# Mutations in a nanobody designed against nitrogen regulatory protein P-II

The target was nitrogen regulatory protein P-II from Negativicutes, a member of a family of signalling proteins that regulate nitrogen metabolism. The site spanned a helix, neighbouring strands and nearby loops.

Target sequence: MKITKVEIITRASKLEELKQALNDIGVLGMTVSQVFGCGLSKGHTEVYRGKEYDINLVPKIKLETVVCEIPVERVLEVAQKAVRTGNIGDGKIFVYELTDAVRIRTGDRGPEAIMDTK

Starting nanobody sequence: EVQLLESGGGEVQPGGSLRLSCAASGFTLSSYWLSWYRQAPGKQREWVSTILSDGRTTYAESVKGRFTISRDNAKNTLYLQMSSLRAEDTAVYYCATLITEPKGGEPTLKMYWGQGTLVTVKP

Predicted starting complex, target first:
Amino acid sequence: MKITKVEIITRASKLEELKQALNDIGVLGMTVSQVFGCGLSKGHTEVYRGKEYDINLVPKIKLETVVCEIPVERVLEVAQKAVRTGNIGDGKIFVYELTDAVRIRTGDRGPEAIMDTK
Amino acid sequence: EVQLLESGGGEVQPGGSLRLSCAASGFTLSSYWLSWYRQAPGKQREWVSTILSDGRTTYAESVKGRFTISRDNAKNTLYLQMSSLRAEDTAVYYCATLITEPKGGEPTLKMYWGQGTLVTVKP
Repeated sequence: MKITKVEIITRASKLEELKQALNDIGVLGMTVSQVFGCGLSKGHTEVYRGKEYDINLVPKIKLETVVCEIPVERVLEVAQKAVRTGNIGDGKIFVYELTDAVRIRTGDRGPEAIMDTK
Repeated sequence: EVQLLESGGGEVQPGGSLRLSCAASGFTLSSYWLSWYRQAPGKQREWVSTILSDGRTTYAESVKGRFTISRDNAKNTLYLQMSSLRAEDTAVYYCATLITEPKGGEPTLKMYWGQGTLVTVKP
């Protein structure tokens, strides 16, 4: 059974819709962080002792989850639908195959570290 | 209870100025990132500006140089000073913040919104 990490970077304003959409298909474990998207702004930079660019930091959220039983394609479909506006700034989803996982409390390895055992 | 209440919207002429306020309650404003968003009729809500907990500020390119975000920690209030207003600035303006909430044994982030205040720039 493959262990897949899905990392979603998108607008903070879409966080609640994204969480709900993922919960609806059974994705329960998530980690969310506030991050910046970084890019160079056009113009309005002053040269000081060399080139200087005006770095425009745009607040985003990063949501990470790891799945093994839920099909990754379903996660991608649901996440994309929840956050897509069609405009620049919608963000990206990155998909990673994991070689292993460890539940710190029990030492469970692989898919068992991910599966809900309560 | 976390609450955000915007005020200061109104009608202005092109080139005019307005100052928006957002009164925060239920949390210490200076401990969180605070943002302004806006939503024009028929458009998606878009990010305008953010002030970080350490006081640094960042702006959407469309408003840079014209809008200034600030806060008054003693009054627990966020501000947006808008100047050189244009017709395309017409929108409902919202303040927002992300707050860590306990949920059983695992904290999560939740986005809180105010109810919004309408800014209309006459053509």

All structures and binding outcomes described here were computed, not measured. Residues are numbered sequentially along each chain, not by an antibody scheme. Each step made one nanobody mutation in the best design so far and was compared with that design.

## Step 1: T58L

T58, in CDR2, formed a hydrogen bond with the backbone of target L57. With leucine, predicted binding was stronger, and the mutation was kept. L58 lay against target F36, suggesting that nonpolar contact with this ring outweighed the lost hydrogen bond.

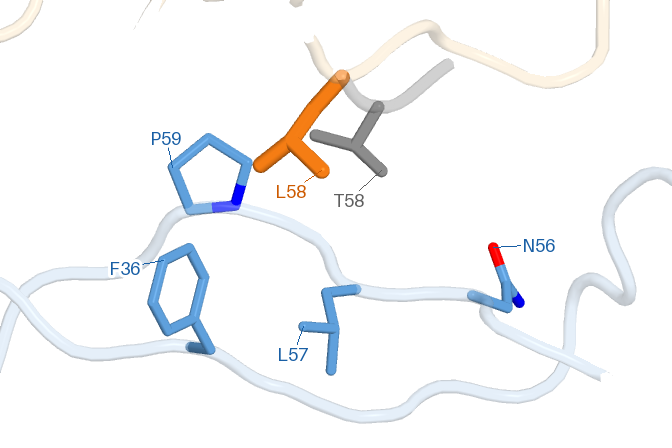
T58L, with the old side chain in gray, the new one in orange, and target F36, N56, L57 and P59 in blue. In every panel, a dashed line is a polar contact in that particular model; only those that persist from model to model count as bonds in the text.

## Step 2: L98D

L98, in CDR3, rested against target Q34. Aspartate was predicted to destabilize the complex greatly and was discarded. No reliable binding arrangement emerged, possibly because burying a carboxylate here cost too much hydration.

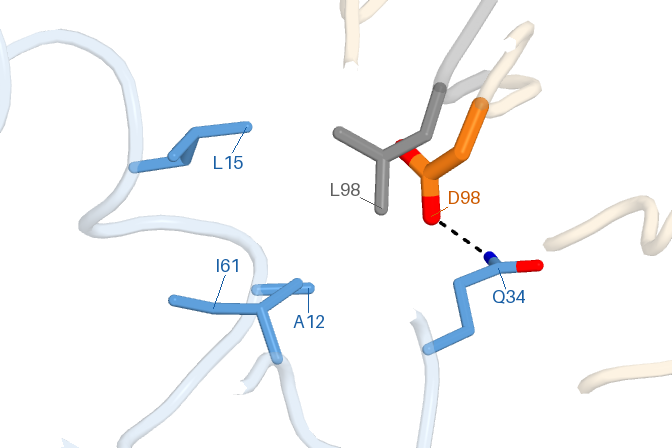
L98D beside target A12, L15, Q34 and I61.

## Step 3: L98N

The same leucine, still against target Q34, was changed to asparagine. Predicted binding was much weaker, so L98 stayed. Again the complex could not be modelled with confidence. Since asparagine is neutral, losing the hydrophobic side chain probably explained both results better than charge alone.

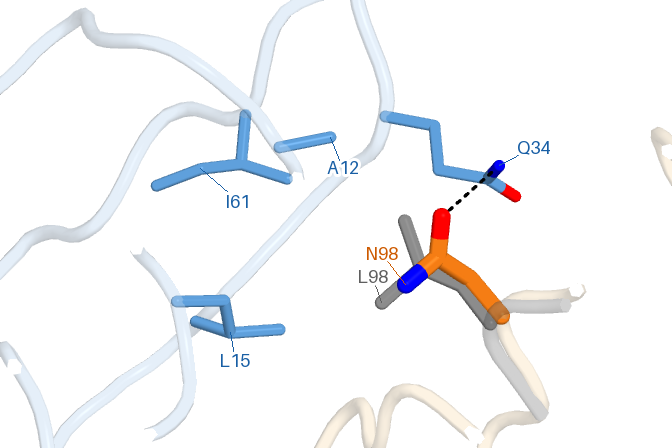
L98N beside target A12, L15, Q34 and I61.

## Step 4: L109Q

L109, in CDR3, contacted target V32 and S33, and its backbone hydrogen-bonded to target K19. Glutamine was computed to be highly unfavorable and was dropped. The binder's placement was too uncertain to assign contacts, but a polar amide may have been a poor partner for the target's valine.

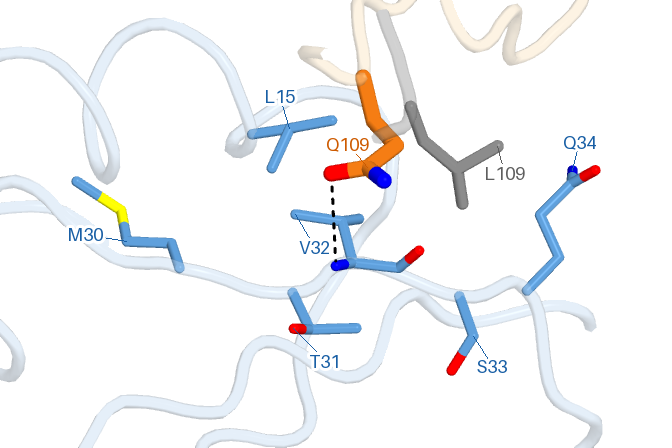
L109Q with target L15 and M30 through Q34.

## Step 5: L34M

L34, in CDR1, had no consistent contact with the target. Methionine improved predicted binding and was carried forward. M34 had no lasting contact either, so the interface did not explain the gain; altered packing within the nanobody was one possibility.

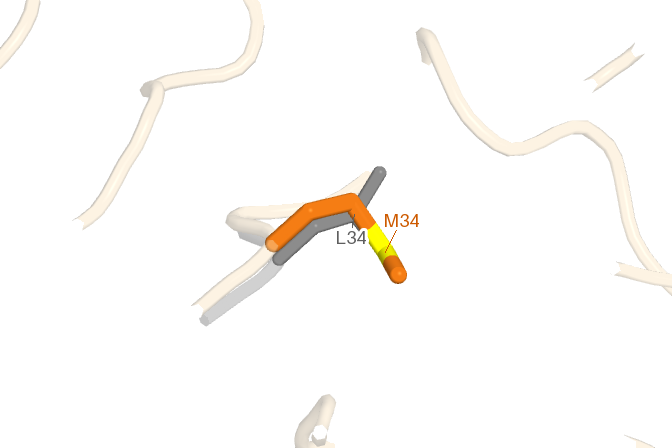
L34M, with no target residue close enough to be drawn.

## Step 6: T108D

T108, in CDR3, only grazed target K19 and V32. Aspartate was predicted to stabilize the complex and was kept. D108 formed a salt bridge with target K19, and this pairing of opposite charges was the likely source of the gain. Next door, binder L109 gained contact with target L15 and lost it with target S33.

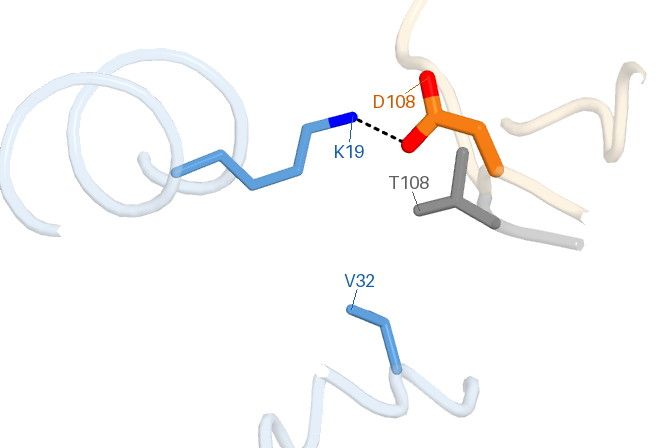
T108D near target K19 and V32.

## Step 7: K110R

K110, in CDR3, made marginal contact with target E16 and K19. With arginine, predicted binding was essentially unchanged, and lysine was retained. R110 remained just as peripheral, consistent with a swap that preserved the positive charge and added no firm interaction.

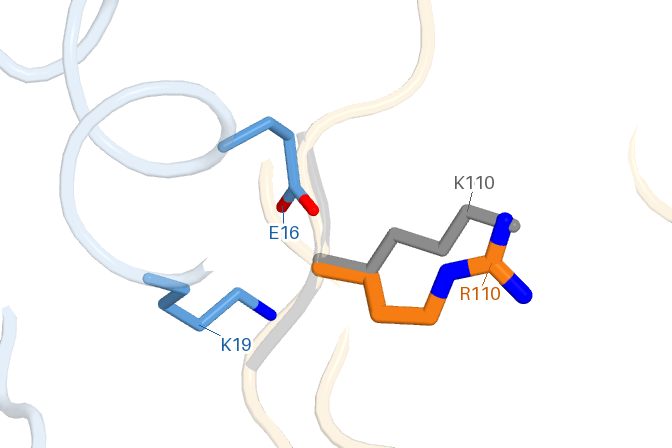
K110R near target E16 and K19.

## Step 8: L52D

L52, in CDR2, sat against target F36. Aspartate sharply reduced predicted binding and was rejected. D52 made no persistent target contact, and a hydrogen bond between binder Q44 and target K14 also disappeared. A short, charged side chain probably could not replace leucine as a cover for the aromatic ring.

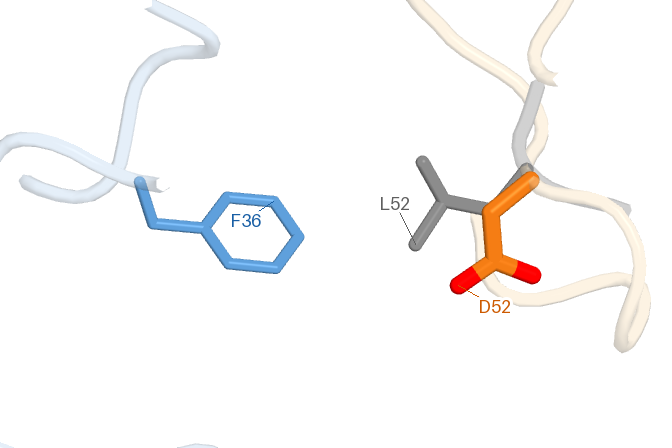
L52D beside target F36.

## Step 9: L58V

L58, in contact with target F36, was changed to valine. Predicted binding was weaker, and leucine stayed. V58 only brushed target F36, L57 and P59, suggesting that it was too short to settle onto this nonpolar patch.

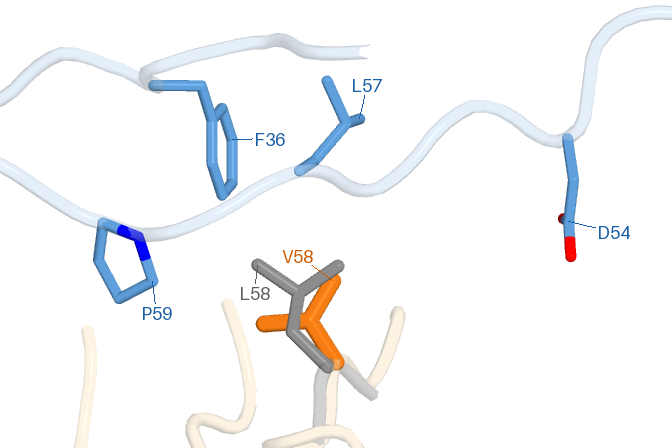
L58V with target F36, D54, L57 and P59.

## Step 10: L109M

L109 now touched target L15 and V32, alongside its backbone hydrogen bond to target K19. Methionine was computed to be favorable and was carried forward. M109 preserved those interactions and also reached target S33 and Q34, probably because its longer, flexible chain could follow the strand. The gain came despite the loss of the hydrogen bond from binder Q44 to target K14.

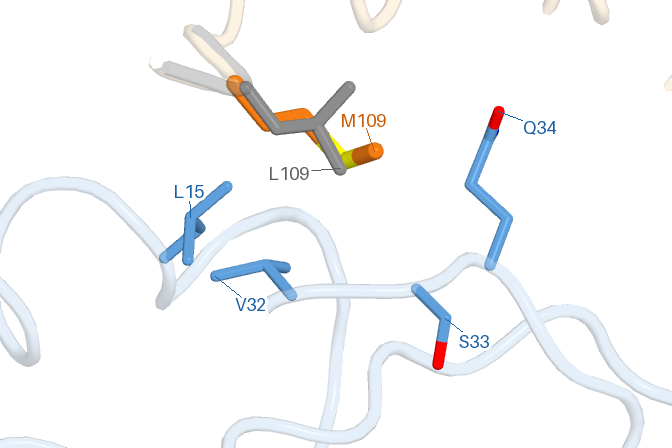
L109M with target L15, V32, S33 and Q34.

## Step 11: L58W

L58, which at this point lay against target F36 and L57, was replaced with tryptophan. Predicted binding was greatly reduced, and the mutation was dropped. W58 touched the same residues, so the contacts alone did not explain the loss. Its bulky ring system may have fitted the available space poorly.

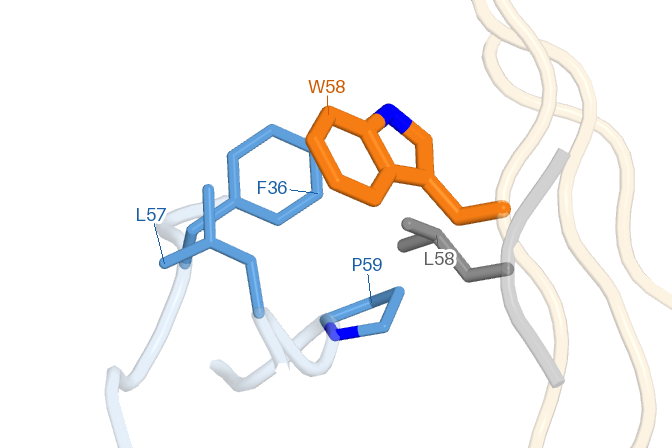
L58W beside target F36, L57 and P59.

## Step 12: T50H

T50, in CDR2, was in faint contact with target P59. Histidine was predicted to destabilize the complex markedly and was not kept. H50 pressed against target P59, but binder W33 lost its own contact with that proline, and binder M109 lost target L15. The larger side chain may have displaced better packing around it.

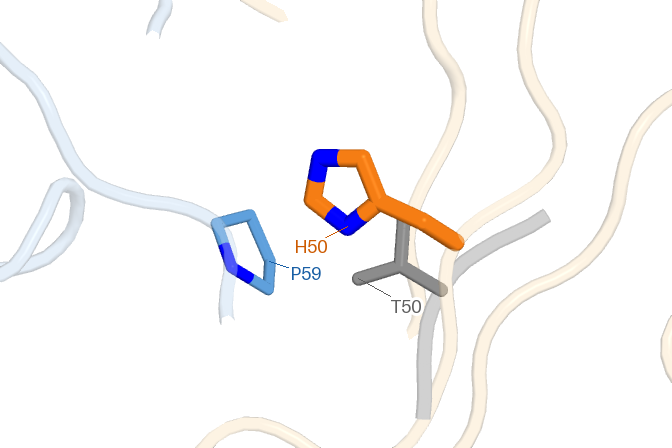
T50H beside target P59.

## Step 13: W33L

W33, in CDR1, spanned target Q34, F36 and P59. Leucine gave weaker predicted binding, so tryptophan remained. L33 still met target Q34 and F36 but no longer reached the proline, suggesting that the breadth of the indole ring mattered.

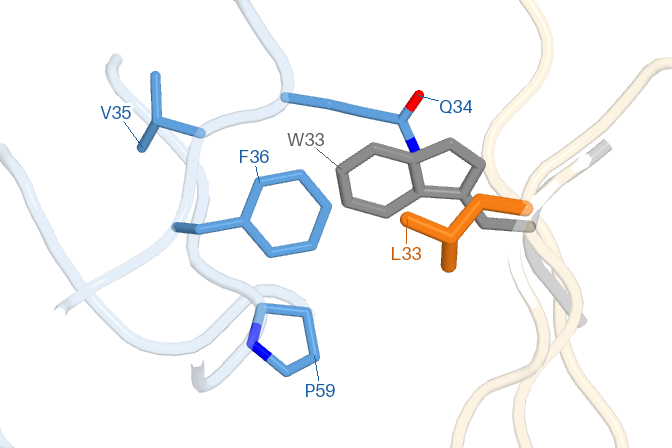
W33L with target Q34, V35, F36 and P59.

## Step 14: Y59N

Y59, in CDR2, made no sustained contact with the target. Asparagine left predicted binding about the same and was not adopted. N59 only skimmed target N56, consistent with a position that contributed little to the interface.

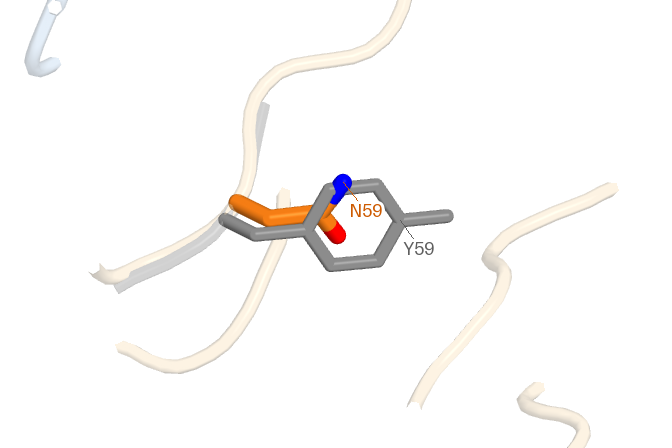
Y59N, with no target residue near enough to be shown.

## Step 15: L58Y

L58, still resting on target F36 and L57, was changed to tyrosine. The mutation was computed to be unfavorable, and leucine was retained. Y58 kept those contacts, but binder W33 lost target P59. As with tryptophan at position 58, an aromatic ring may have crowded the patch.

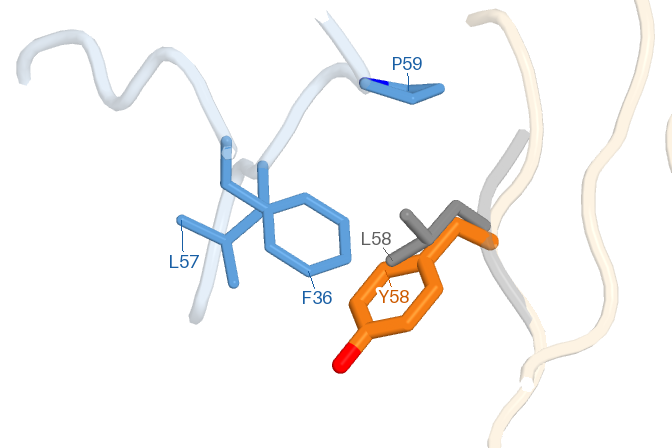
L58Y beside target F36, L57 and P59.

## Step 16: K110Y

K110, at the fringe of target E16 and K19, was replaced with tyrosine. Predicted binding was much weaker, and lysine stayed. Y110 made similarly slight contacts, while binder M109 lost target L15. Given that arginine was tolerated, removing the positive charge or adding a rigid ring may have disturbed the loop.

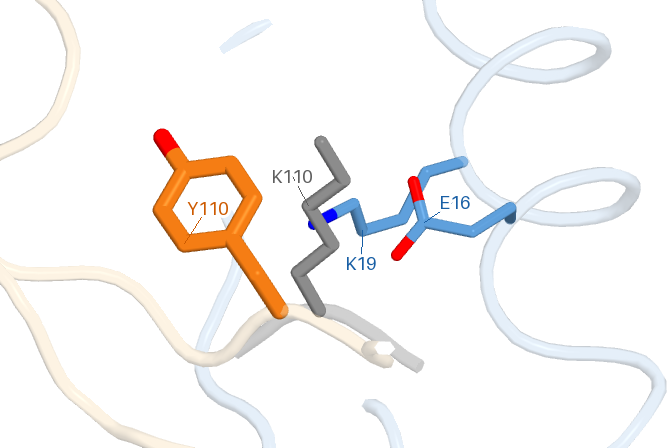
K110Y near target E16 and K19.

## Step 17: L98I

L98, against target Q34, was changed to its isomer isoleucine. Predicted binding was effectively unchanged, so leucine was retained. I98 contacted target L15 as well as Q34, and binder M111 gained target S13, but binder M109 lost target L15 and Q34. These gains and losses plausibly cancelled.

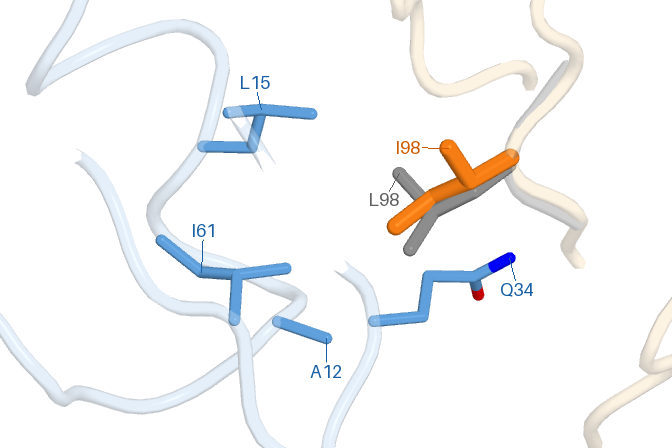
L98I beside target A12, L15, Q34 and I61.

## Step 18: M109I

M109 lay across target L15, V32, S33 and Q34, with a backbone hydrogen bond to target K19. Isoleucine reduced predicted binding and was discarded. I109 kept the hydrogen bond but otherwise met only target V32, and binder W33 lost target P59. The shorter, β-branched side chain probably lacked methionine's reach.

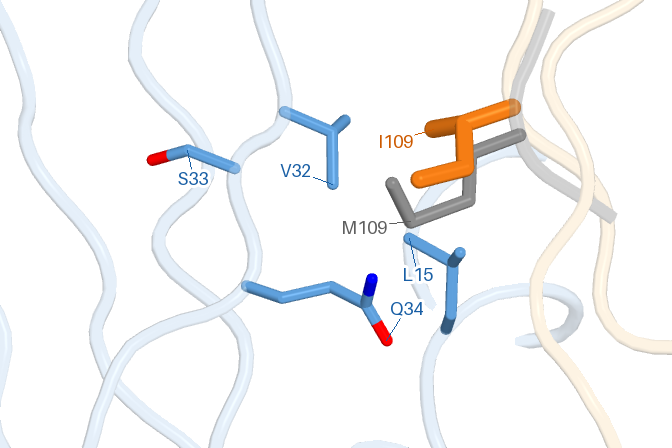
M109I with target L15, V32, S33 and Q34.

## The final design

The best design overall carried L34M, T58L, T108D and L109M. Its predicted binding was much stronger than that of the starting nanobody, and its interface was modelled with confidence.

Final nanobody sequence: EVQLLESGGGEVQPGGSLRLSCAASGFTLSSYWMSWYRQAPGKQREWVSTILSDGRTLYAESVKGRFTISRDNAKNTLYLQMSSLRAEDTAVYYCATLITEPKGGEPDMKMYWGQGTLVTVKP

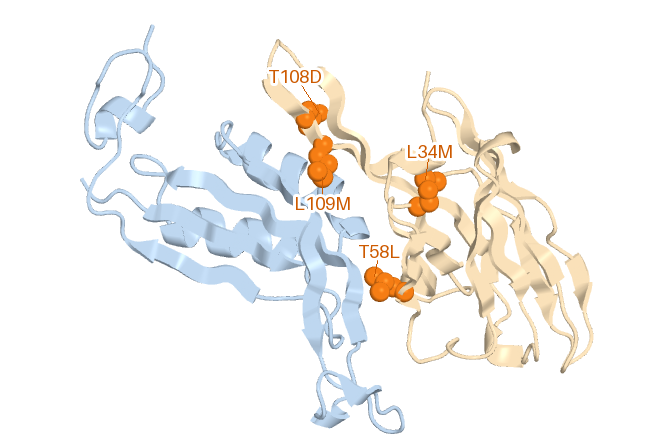
The final complex, with the target in pale blue, the binder in pale orange and the side chains that differ from the start as orange spheres.

## What this target wants from a binder

The predictions favored well-fitted hydrophobic side chains on two target patches. Around target F36, L57 and P59, they favored a broad tryptophan at binder position 33 and leucines at 52 and 58. Size appeared important at 58, where leucine outperformed the smaller threonine and valine as well as the larger tyrosine and tryptophan.

Around target L15 and V32 through Q34, they favored leucine or isoleucine at binder position 98 and a long, flexible methionine at 109. Nearby, they favored aspartate at binder position 108, opposite target K19, and either lysine or arginine at 110. Methionine at binder position 34 helped without any lasting target contact.

Other binder residues completed the modelled interface but were never varied, so their preferences remained unknown. Y37 and W113 met target S13, Q44 met target T85, and W47 met target V58 and P59. K64 hydrogen-bonded to target N56, while M111 touched target A12 and made a backbone hydrogen bond to target E16.

The predictions most strongly disfavored polar or charged replacements for the binder's hydrophobic contacts at 52, 98 and 109, along with the rings introduced by T50H, L58W and K110Y.